Minibinder variants against the relaxosome protein MobC

The target was the plasmid mobilization relaxosome protein MobC from Sphingomonadales.

Target sequence: MPGKSGSETRQRQIVRSTRWSAAEFARLAELARYSGCSEAELLRRLVNRASRQIIPSRELVTEIRRLGGNINQIARRLNGGGQVTAAELRAVYDDLLAAARIARS

Starting binder sequence: MTSVEVLKKLPDNLSKEERKELLEIFEELIEAYKIYVEIYGDEDEEAFKFVENLEEVIEIYKKEQ

Computed backbone of the complex, before any changes:
């Protein structure tokens, strides 16, 4: 049963392939060359360095779309001769604040 | 009446402190959306338009004071 043990000598067992534009790859290659490391090692270092960076969740777009729709509904009502209340404007402000909390998280 | 015009009405019923916070909220949403697009590589047309509307409103406020 002994045979090849490639996985035992390899600490990084997961492979992901990606496509790059020529400009994107040129920037990656230049940074790796300047840094004296491989492109793969540079990418791993950058991910580790960014670990504390706030990355907006995909939920942000959902909330922005919902908020924009609500504002559009108000605009359509006003164009049809209706009115907007102070309470409705307050609700838009509250929704903006809620979306900002998502962006900050 | 446009979505920009609705957004321009927001300060009418806000305190002075809330008006300051509103501009900060607009800027935070704009920046977060830019980061979102850079990271995820996709763009939602409706969200993009909303962010453009926020940018327009900020410019109007800056020109008024």
């Amino acid at each position: 049963m002994p045979g090849k043990s490639g996985s035992e000598t390899r600490q990084r067992q997961i492979v992901r392939s990606t496509r790059w534009s020529a400009a994107e790859f040129a920037r990656l290659a230049e940074l790796a060359r300047y840094s004296g490391c491989s492109e793969a090692e540079l990418l791993r270092r950058l991910v580790n360095r960014a670990s504390r960076q706030i990355i907006p969740s995909r939920e942000l777009v959902t909330e922005i779309r919902r908020l924009g729709g609500n504002i559009n509904q108000i605009a359509r009502r006003l164009n049809g001769g209706g009115q907007v209340t102070a309470a409705e404007l307050r609700a838009v402000y509250d929704d903006l604040l809620a979306a900002a909390r998502i962006a900050r998280s | 009446m446009t979505s920009v015009e609705v957004l321009k009405k927001l300060p009418d019923n806000l305190s002075k402190e809330e008006r300051k916070e509103l501009l900060e909220i607009f800027e935070e949403l704009i920046e977060a959306y830019k980061i979102y697009v850079e990271i995820y590589g996709d763009e939602d047309e409706e969200a993009f338009k909303f962010v453009e509307n926020l940018e327009e409103v900020i410019e109007i406020y800056k020109k008024e004071q």

All structures and effects reported here came from a structure prediction model, not from measurement, and real binding may differ.

1. Pro11Leu/Asn13Ser left predicted affinity about the same as that of the starting design, which remained the reference. Position 11, in the binder's first helix, made no steady contact as either residue. Asn13 had rested against target Ala86 and formed a backbone hydrogen bond with Arg90, whereas the shorter serine only grazed target Leu89. Nearby contacts shifted both ways, with binder Leu10 reaching target Tyr93 and binder Glu21 losing its hydrogen bond to it, so gains and losses may have balanced.

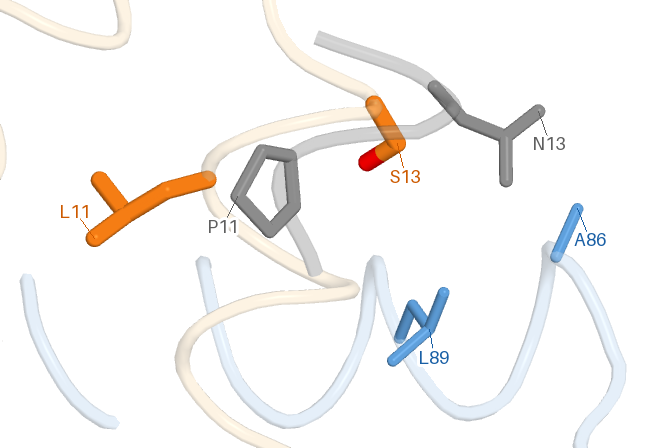
Asn13Ser and Pro11Leu with target Ala86 and Leu89, showing old side chains in gray, new ones in orange and target residues in blue. The close-ups each come from a single predicted structure, whose polar contacts are dashed; the text goes by what most predictions agree on, which may be fewer bonds.

2. With Leu14Tyr/Ala47Ile/Phe50Met, predicted affinity decreased sharply, and the variant was dropped. The model could not place the binder reliably, so only the old contacts offered clues. Leu14, in a loop, had touched target Tyr93. In the third helix, Ala47 had sat against target Ile64, and Phe50 had covered target Ile64, Leu67, Gly68 and Ile71. Larger residues at 14 and 47 may have crowded the interface, or flexible methionine may have been a poor substitute for a flat ring.

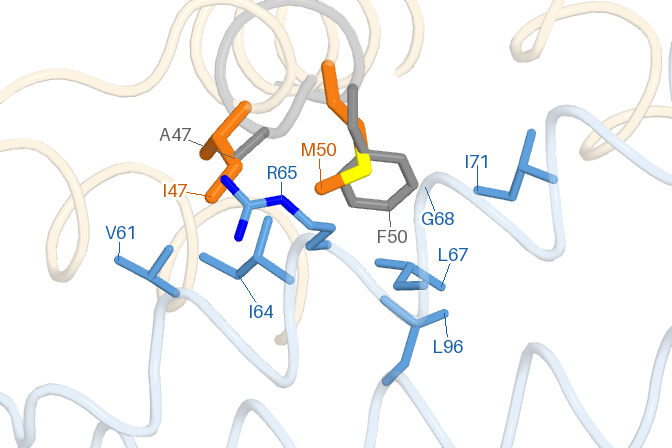
Phe50Met and Ala47Ile with target Val61, Ile64, Arg65, Leu67, Gly68, Ile71 and Leu96.

3. Glu28Gln/Glu46Ala/Phe50Lys caused a large decrease in predicted affinity and was not kept. No dependable complex emerged. The substitutions removed the charge with which binder Glu28 had paired with target Arg104, shortened a side chain that had lain along target Arg65, and put a charge where Phe50 had met a nonpolar patch. Burying lysine is generally costly, which made it a plausible cause, though the effects could not be separated.

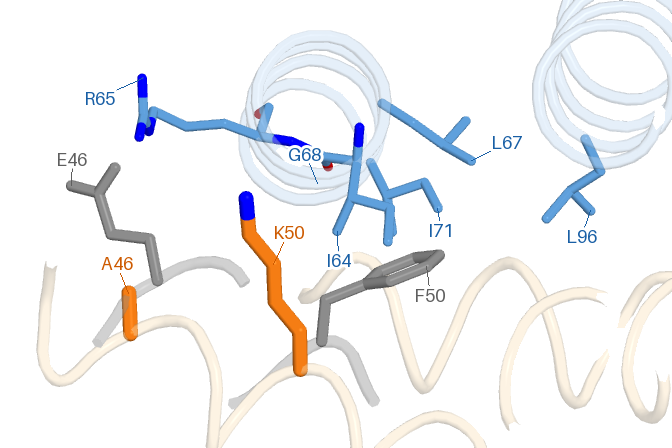
Phe50Lys and Glu46Ala, with the variant laid onto the earlier design's pose, beside target Ile64, Arg65, Leu67, Gly68, Ile71 and Leu96.

4. Predicted affinity increased with Met1Phe/Asp42Glu, and this variant became the reference. Like methionine, Phe1 lay against target Leu78 and made a backbone hydrogen bond with Asn79. Glu42, in the loop after the binder's second helix, kept the salt bridge to target Arg58. The ring may have covered the leucine better, or the longer acid may have reached the arginine more easily, but the unchanged partners did not explain the gain.

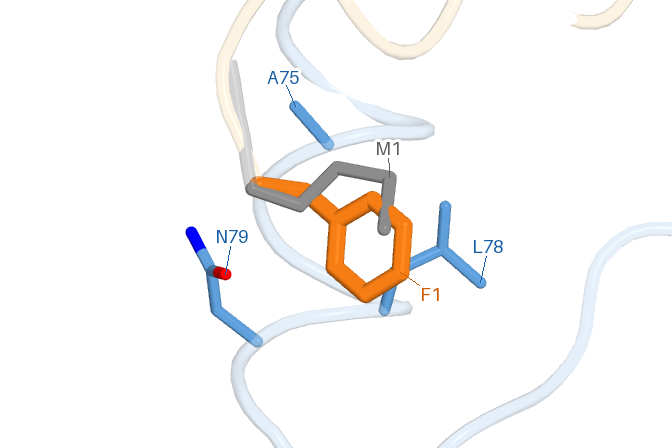
Met1Phe with target Ala75, Leu78 and Asn79.

5. Lys8Met/Glu46Gly increased predicted affinity further, and both substitutions were carried forward in the new reference. Position 8, in the first helix, had no steady target contact before or after. Glycine at 46 gave up most of the glutamate's contact with target Arg65. Elsewhere, binder Tyr36 gained contact with target Ser57 and a hydrogen bond to Arg58. The benefit may therefore have been indirect, through a small adjustment in how the binder sat.

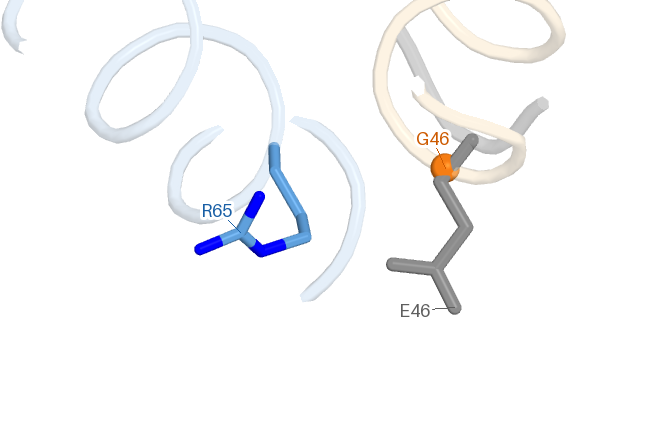
Glu46Gly with target Arg65.

6. For Phe1Glu/Val6Glu/Glu42Asp, predicted affinity decreased steeply, so the reference stood. The binder's position became uncertain. Phe1 had contacted target Leu78, and Val6 had nestled among target Ile71, Ile74 and Ala75. Glutamates facing this hydrophobic surface would lose water without finding a countercharge, a likely source of the decrease. The return to Asp42 seemed less important, since it had bridged to target Arg58 in the starting design.

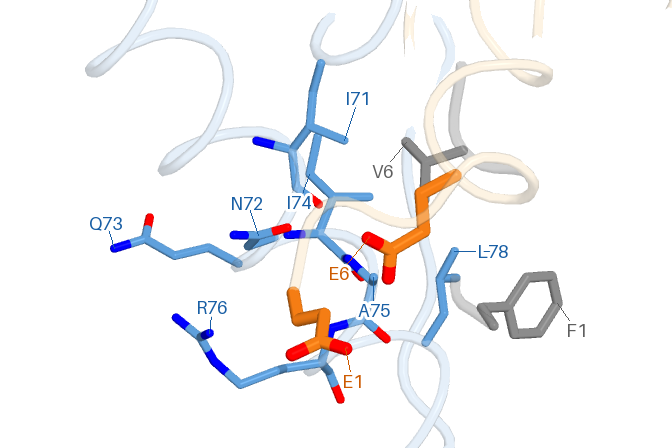
Val6Glu and Phe1Glu, with the variant laid onto the earlier design's pose, beside target Ile71, Asn72, Gln73, Ile74, Ala75, Arg76 and Leu78.

7. Glu18Gln/Leu29Phe/Tyr40Phe decreased predicted affinity and was set aside. In the second helix, Phe29 extended beyond the leucine's partner, target Ala99, to Ile64, Leu96 and Ala100. However, neutral Gln18 lost the salt bridge to target Arg90 and only brushed Tyr93. Phe40, lacking the hydroxyl, lost the hydrogen bond to the backbone of target Pro56, along with contact with Ile55. Binder Tyr36 also lost its hydrogen bond to target Arg58. The polar losses may have outweighed the added nonpolar contact, or the new ring may itself have been too bulky.

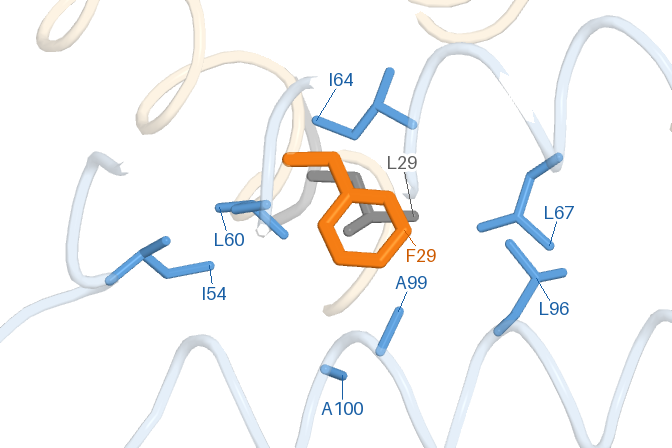
Leu29Phe with target Ile54, Leu60, Ile64, Leu67, Leu96, Ala99 and Ala100.

8. A large decrease in predicted affinity followed Ile25Val/Leu29Phe/Phe50Lys, and the reference was retained. The model did not settle on a binding position. Binder Ile25 had lain across target Tyr93, Leu96, Leu97 and Ala100, and Phe50 in the reference also reached Leu96. Phe29 had been compatible with a defined complex in variant 7, while Lys50 had also accompanied the sharp decrease in variant 3. This cast suspicion on the lysine without clearing the smaller valine.

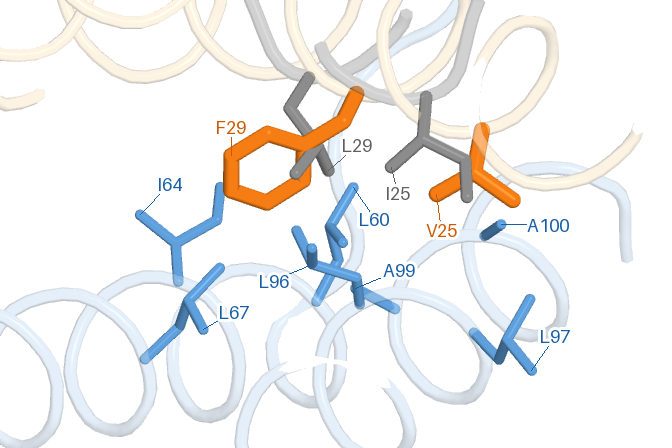
Ile25Val and Leu29Phe with target Leu60, Ile64, Leu67, Leu96, Leu97, Ala99 and Ala100.

9. Phe1Met/Pro11Leu decreased predicted affinity, and neither substitution was adopted. Met1 kept the contacts with target Leu78 and Asn79, and Leu11 again had no steady partner. Contacts along the first helix rearranged, with binder Asn13 moving from target Ala86 to Leu89, and binder Glu18 lost its salt bridge to target Arg90. Together with variants 1 and 4, this suggested a preference for phenylalanine at position 1, although removing the proline could also have shifted the helix.

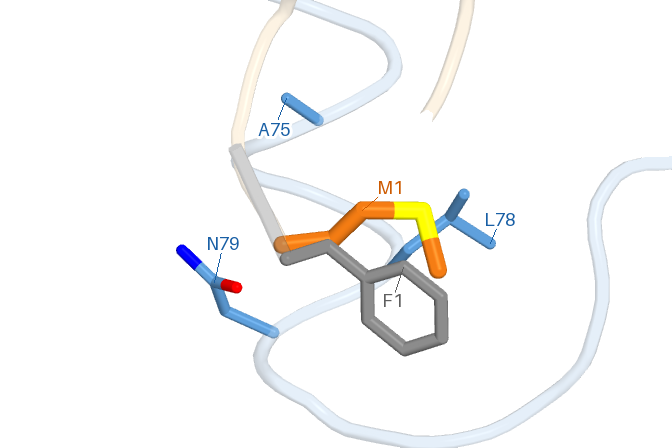
Phe1Met with target Ala75, Leu78 and Asn79.

10. Under Phe1Leu/Phe50Lys, predicted affinity decreased greatly, leaving the reference in place. Leu1 preserved the contact with target Leu78 and the backbone hydrogen bond to Asn79. Lys50, in contrast, made no steady contact, abandoning the patch formed by target Ile64, Leu67, Gly68, Ile71 and Leu96. Binder Ser3 also lost its hydrogen bond to target Asn72. The simplest reading was that a charged chain could not replace the ring on this nonpolar surface.

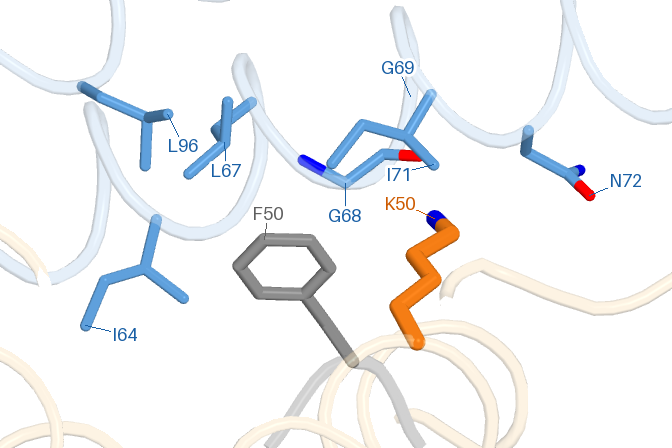
Phe50Lys with target Ile64, Leu67, Gly68, Gly69, Ile71, Asn72 and Leu96.

11. Leu22Met/Phe50Asn decreased predicted affinity by a wide margin and was discarded. No trustworthy arrangement of the two chains was found. Binder Leu22 had touched target Tyr93 from the second helix, and methionine was a fairly conservative replacement. Asparagine is much smaller and more polar than Phe50, and probably left the patch around target Leu67 uncovered. If so, the difficulty at this position went beyond charge.

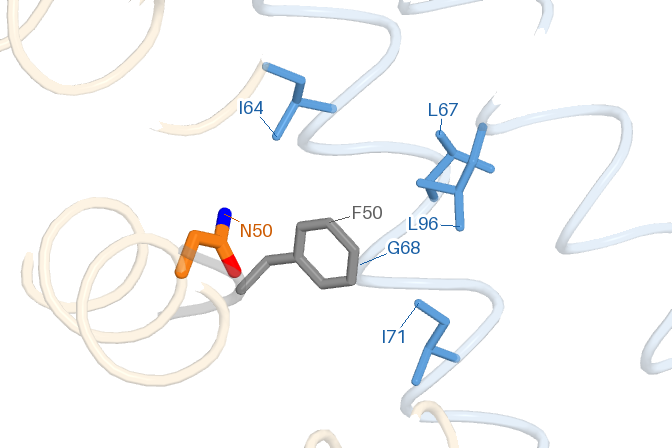
Phe50Asn with target Ile64, Leu67, Gly68, Ile71 and Leu96.

12. Predicted affinity decreased with Phe1Leu/Ala32Glu, which was not carried forward. Leu1 again held target Leu78 and Asn79. Ala32, in the second helix, had only skimmed target Pro56, Leu60 and Ala103, while glutamate pressed against the latter two, bringing a charge next to nonpolar side chains. Binder Tyr36 lost contact with target Ser57. Either substitution could have been responsible. Still, the decrease was milder than in variant 10, which shared Leu1, supporting the idea that Lys50 had done much of the damage there.

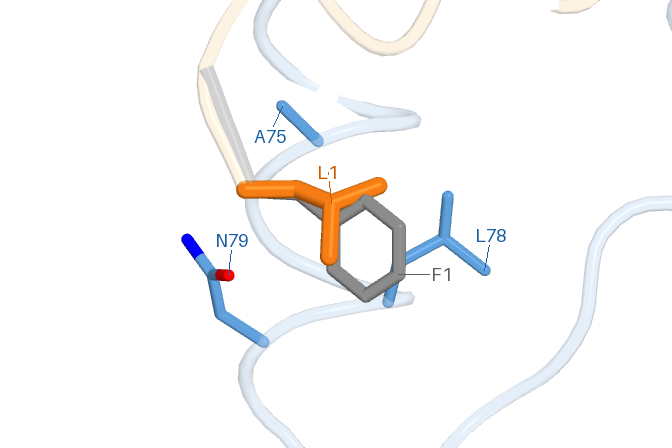
Phe1Leu, with the old binder laid onto the new pose, beside target Ala75, Leu78 and Asn79.

13. Leu22Lys/Phe50Ser produced a severe decrease in predicted affinity, and the reference was unchanged. The model gave no reliable placement. Lysine replaced a hydrophobic binder residue beside target Tyr93, and serine was presumably too small and polar to span the surface from target Ile64 to Leu96. Both changes could have weakened the nonpolar center of the interface.

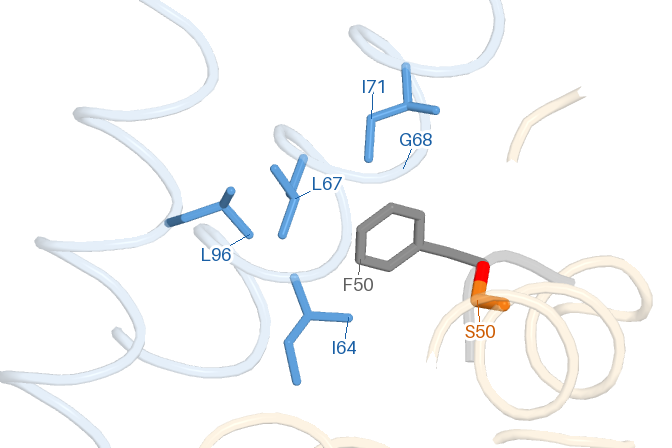
Phe50Ser with target Ile64, Leu67, Gly68, Ile71 and Leu96.

14. Ser3Ala/Ile25Val/Glu28Ile increased predicted affinity, making this variant the reference. Ala3 gave up the hydrogen bond to target Asn72. Val25 no longer reached target Tyr93 but kept Leu96, Leu97 and Ala100. Ile28 exchanged the salt bridge with target Arg104 for nonpolar contact with that residue and Ala100. Binder Glu31 gained a salt bridge to target Arg52, and binder Lys9 and Glu21 reached target Leu78 and Leu97, respectively. These additions may have outweighed the losses, which included binder Tyr40's hydrogen bond to target Pro56 and binder Phe50's contact with target Ile71. No single substitution could be credited.

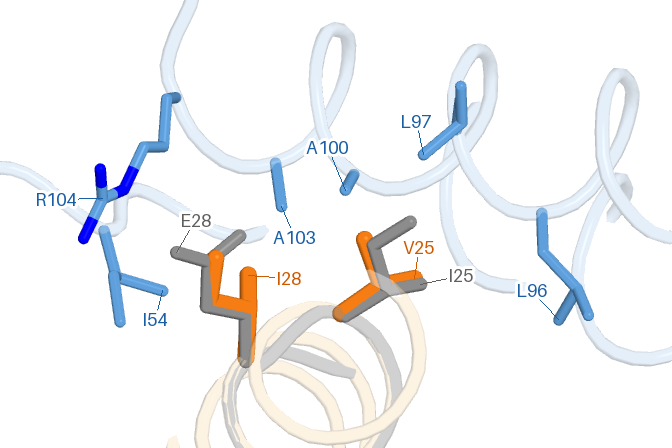
Ile25Val and Glu28Ile, with the old binder laid onto the new pose, beside target Ile54, Leu96, Leu97, Ala100, Ala103 and Arg104.

15. Lys34Asn/Ile39Leu made no appreciable difference to predicted affinity, so the reference was kept. Position 34, in the second helix, had no steady target partner with either side chain. Leu39 made fuller contact with target Pro56 than isoleucine had. That gain was perhaps offset by the loss of binder Glu31's salt bridge to target Arg52 and of the contacts that binder Tyr33 and Tyr40 had made with target Val61 and Arg58.

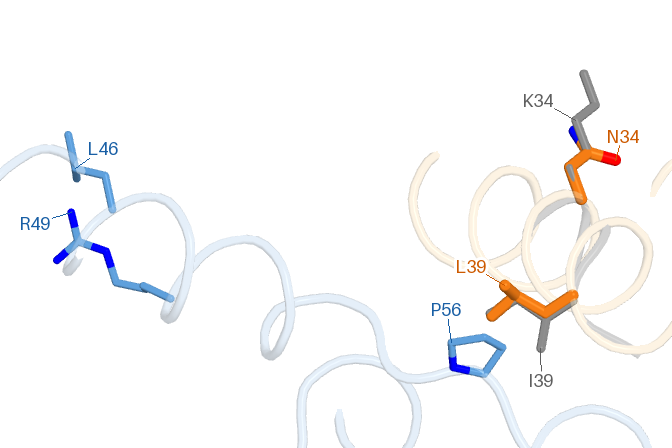
Ile39Leu and Lys34Asn with target Leu46, Arg49 and Pro56.

16. With Val6Tyr/Phe50Tyr, predicted affinity decreased heavily, and the variant was rejected. The model could not define a complex with any certainty. Tyrosine may have been too large for the space Val6 occupied among target Ile71, Ile74 and Ala75. At binder position 50 it kept the ring but added a hydroxyl near target Ile64, Leu67, Gly68 and Leu96, where a hydrogen bond partner may have been lacking. Either change could have accounted for the result.

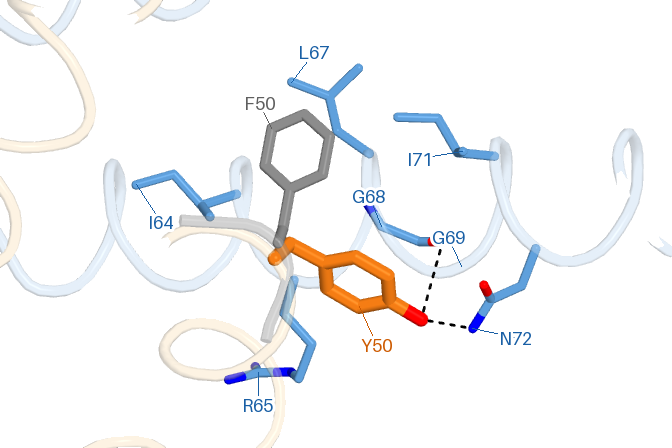
Phe50Tyr with target Ile64, Arg65, Leu67, Gly68, Gly69, Ile71 and Asn72.

The best design overall was variant 14, carrying Met1Phe/Ser3Ala/Lys8Met/Ile25Val/Glu28Ile/Asp42Glu/Glu46Gly. Its predicted affinity was far higher than that of the starting design, and its interface was modelled with confidence.

Final binder sequence: FTAVEVLMKLPDNLSKEERKELLEVFEILIEAYKIYVEIYGEEDEGAFKFVENLEEVIEIYKKEQ

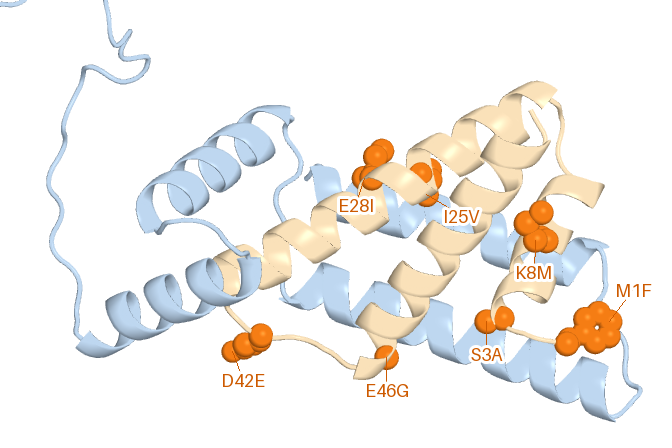
The whole final complex, with the target in pale blue, the binder in pale orange and side chains that differ from the start as orange spheres.

Against MobC, the predictions favored hydrophobic cover of the target's helices, flanked by acidic residues facing its arginines. The clearest preference was for binder Phe50 over target Ile64, Leu67, Gly68 and Leu96. Every variant replacing it had much lower predicted affinity, although each carried other substitutions too. The favored binder also had an aromatic ring at position 1 beside target Leu78, a compact nonpolar residue at 6 against target Ile71, Ile74 and Ala75, and aliphatic residues at 22, 25, 28 and 29 along the target helix from Tyr93 to Arg104.

Around this center, binder Glu18, Glu31, Glu38, Glu42 and Asp44 paired with target Arg90, Arg52, Arg49, Arg58 and Arg65, respectively, and binder Tyr36 and Tyr40 lay against target Arg58. Not every polar contact was needed, as those of binder Ser3 and Glu28 were given up while predicted affinity increased. The predictions argued mainly against charged or polar side chains at binder position 50 and, less certainly, against charge at 1, 6, 22 or 32 and added bulk at 6.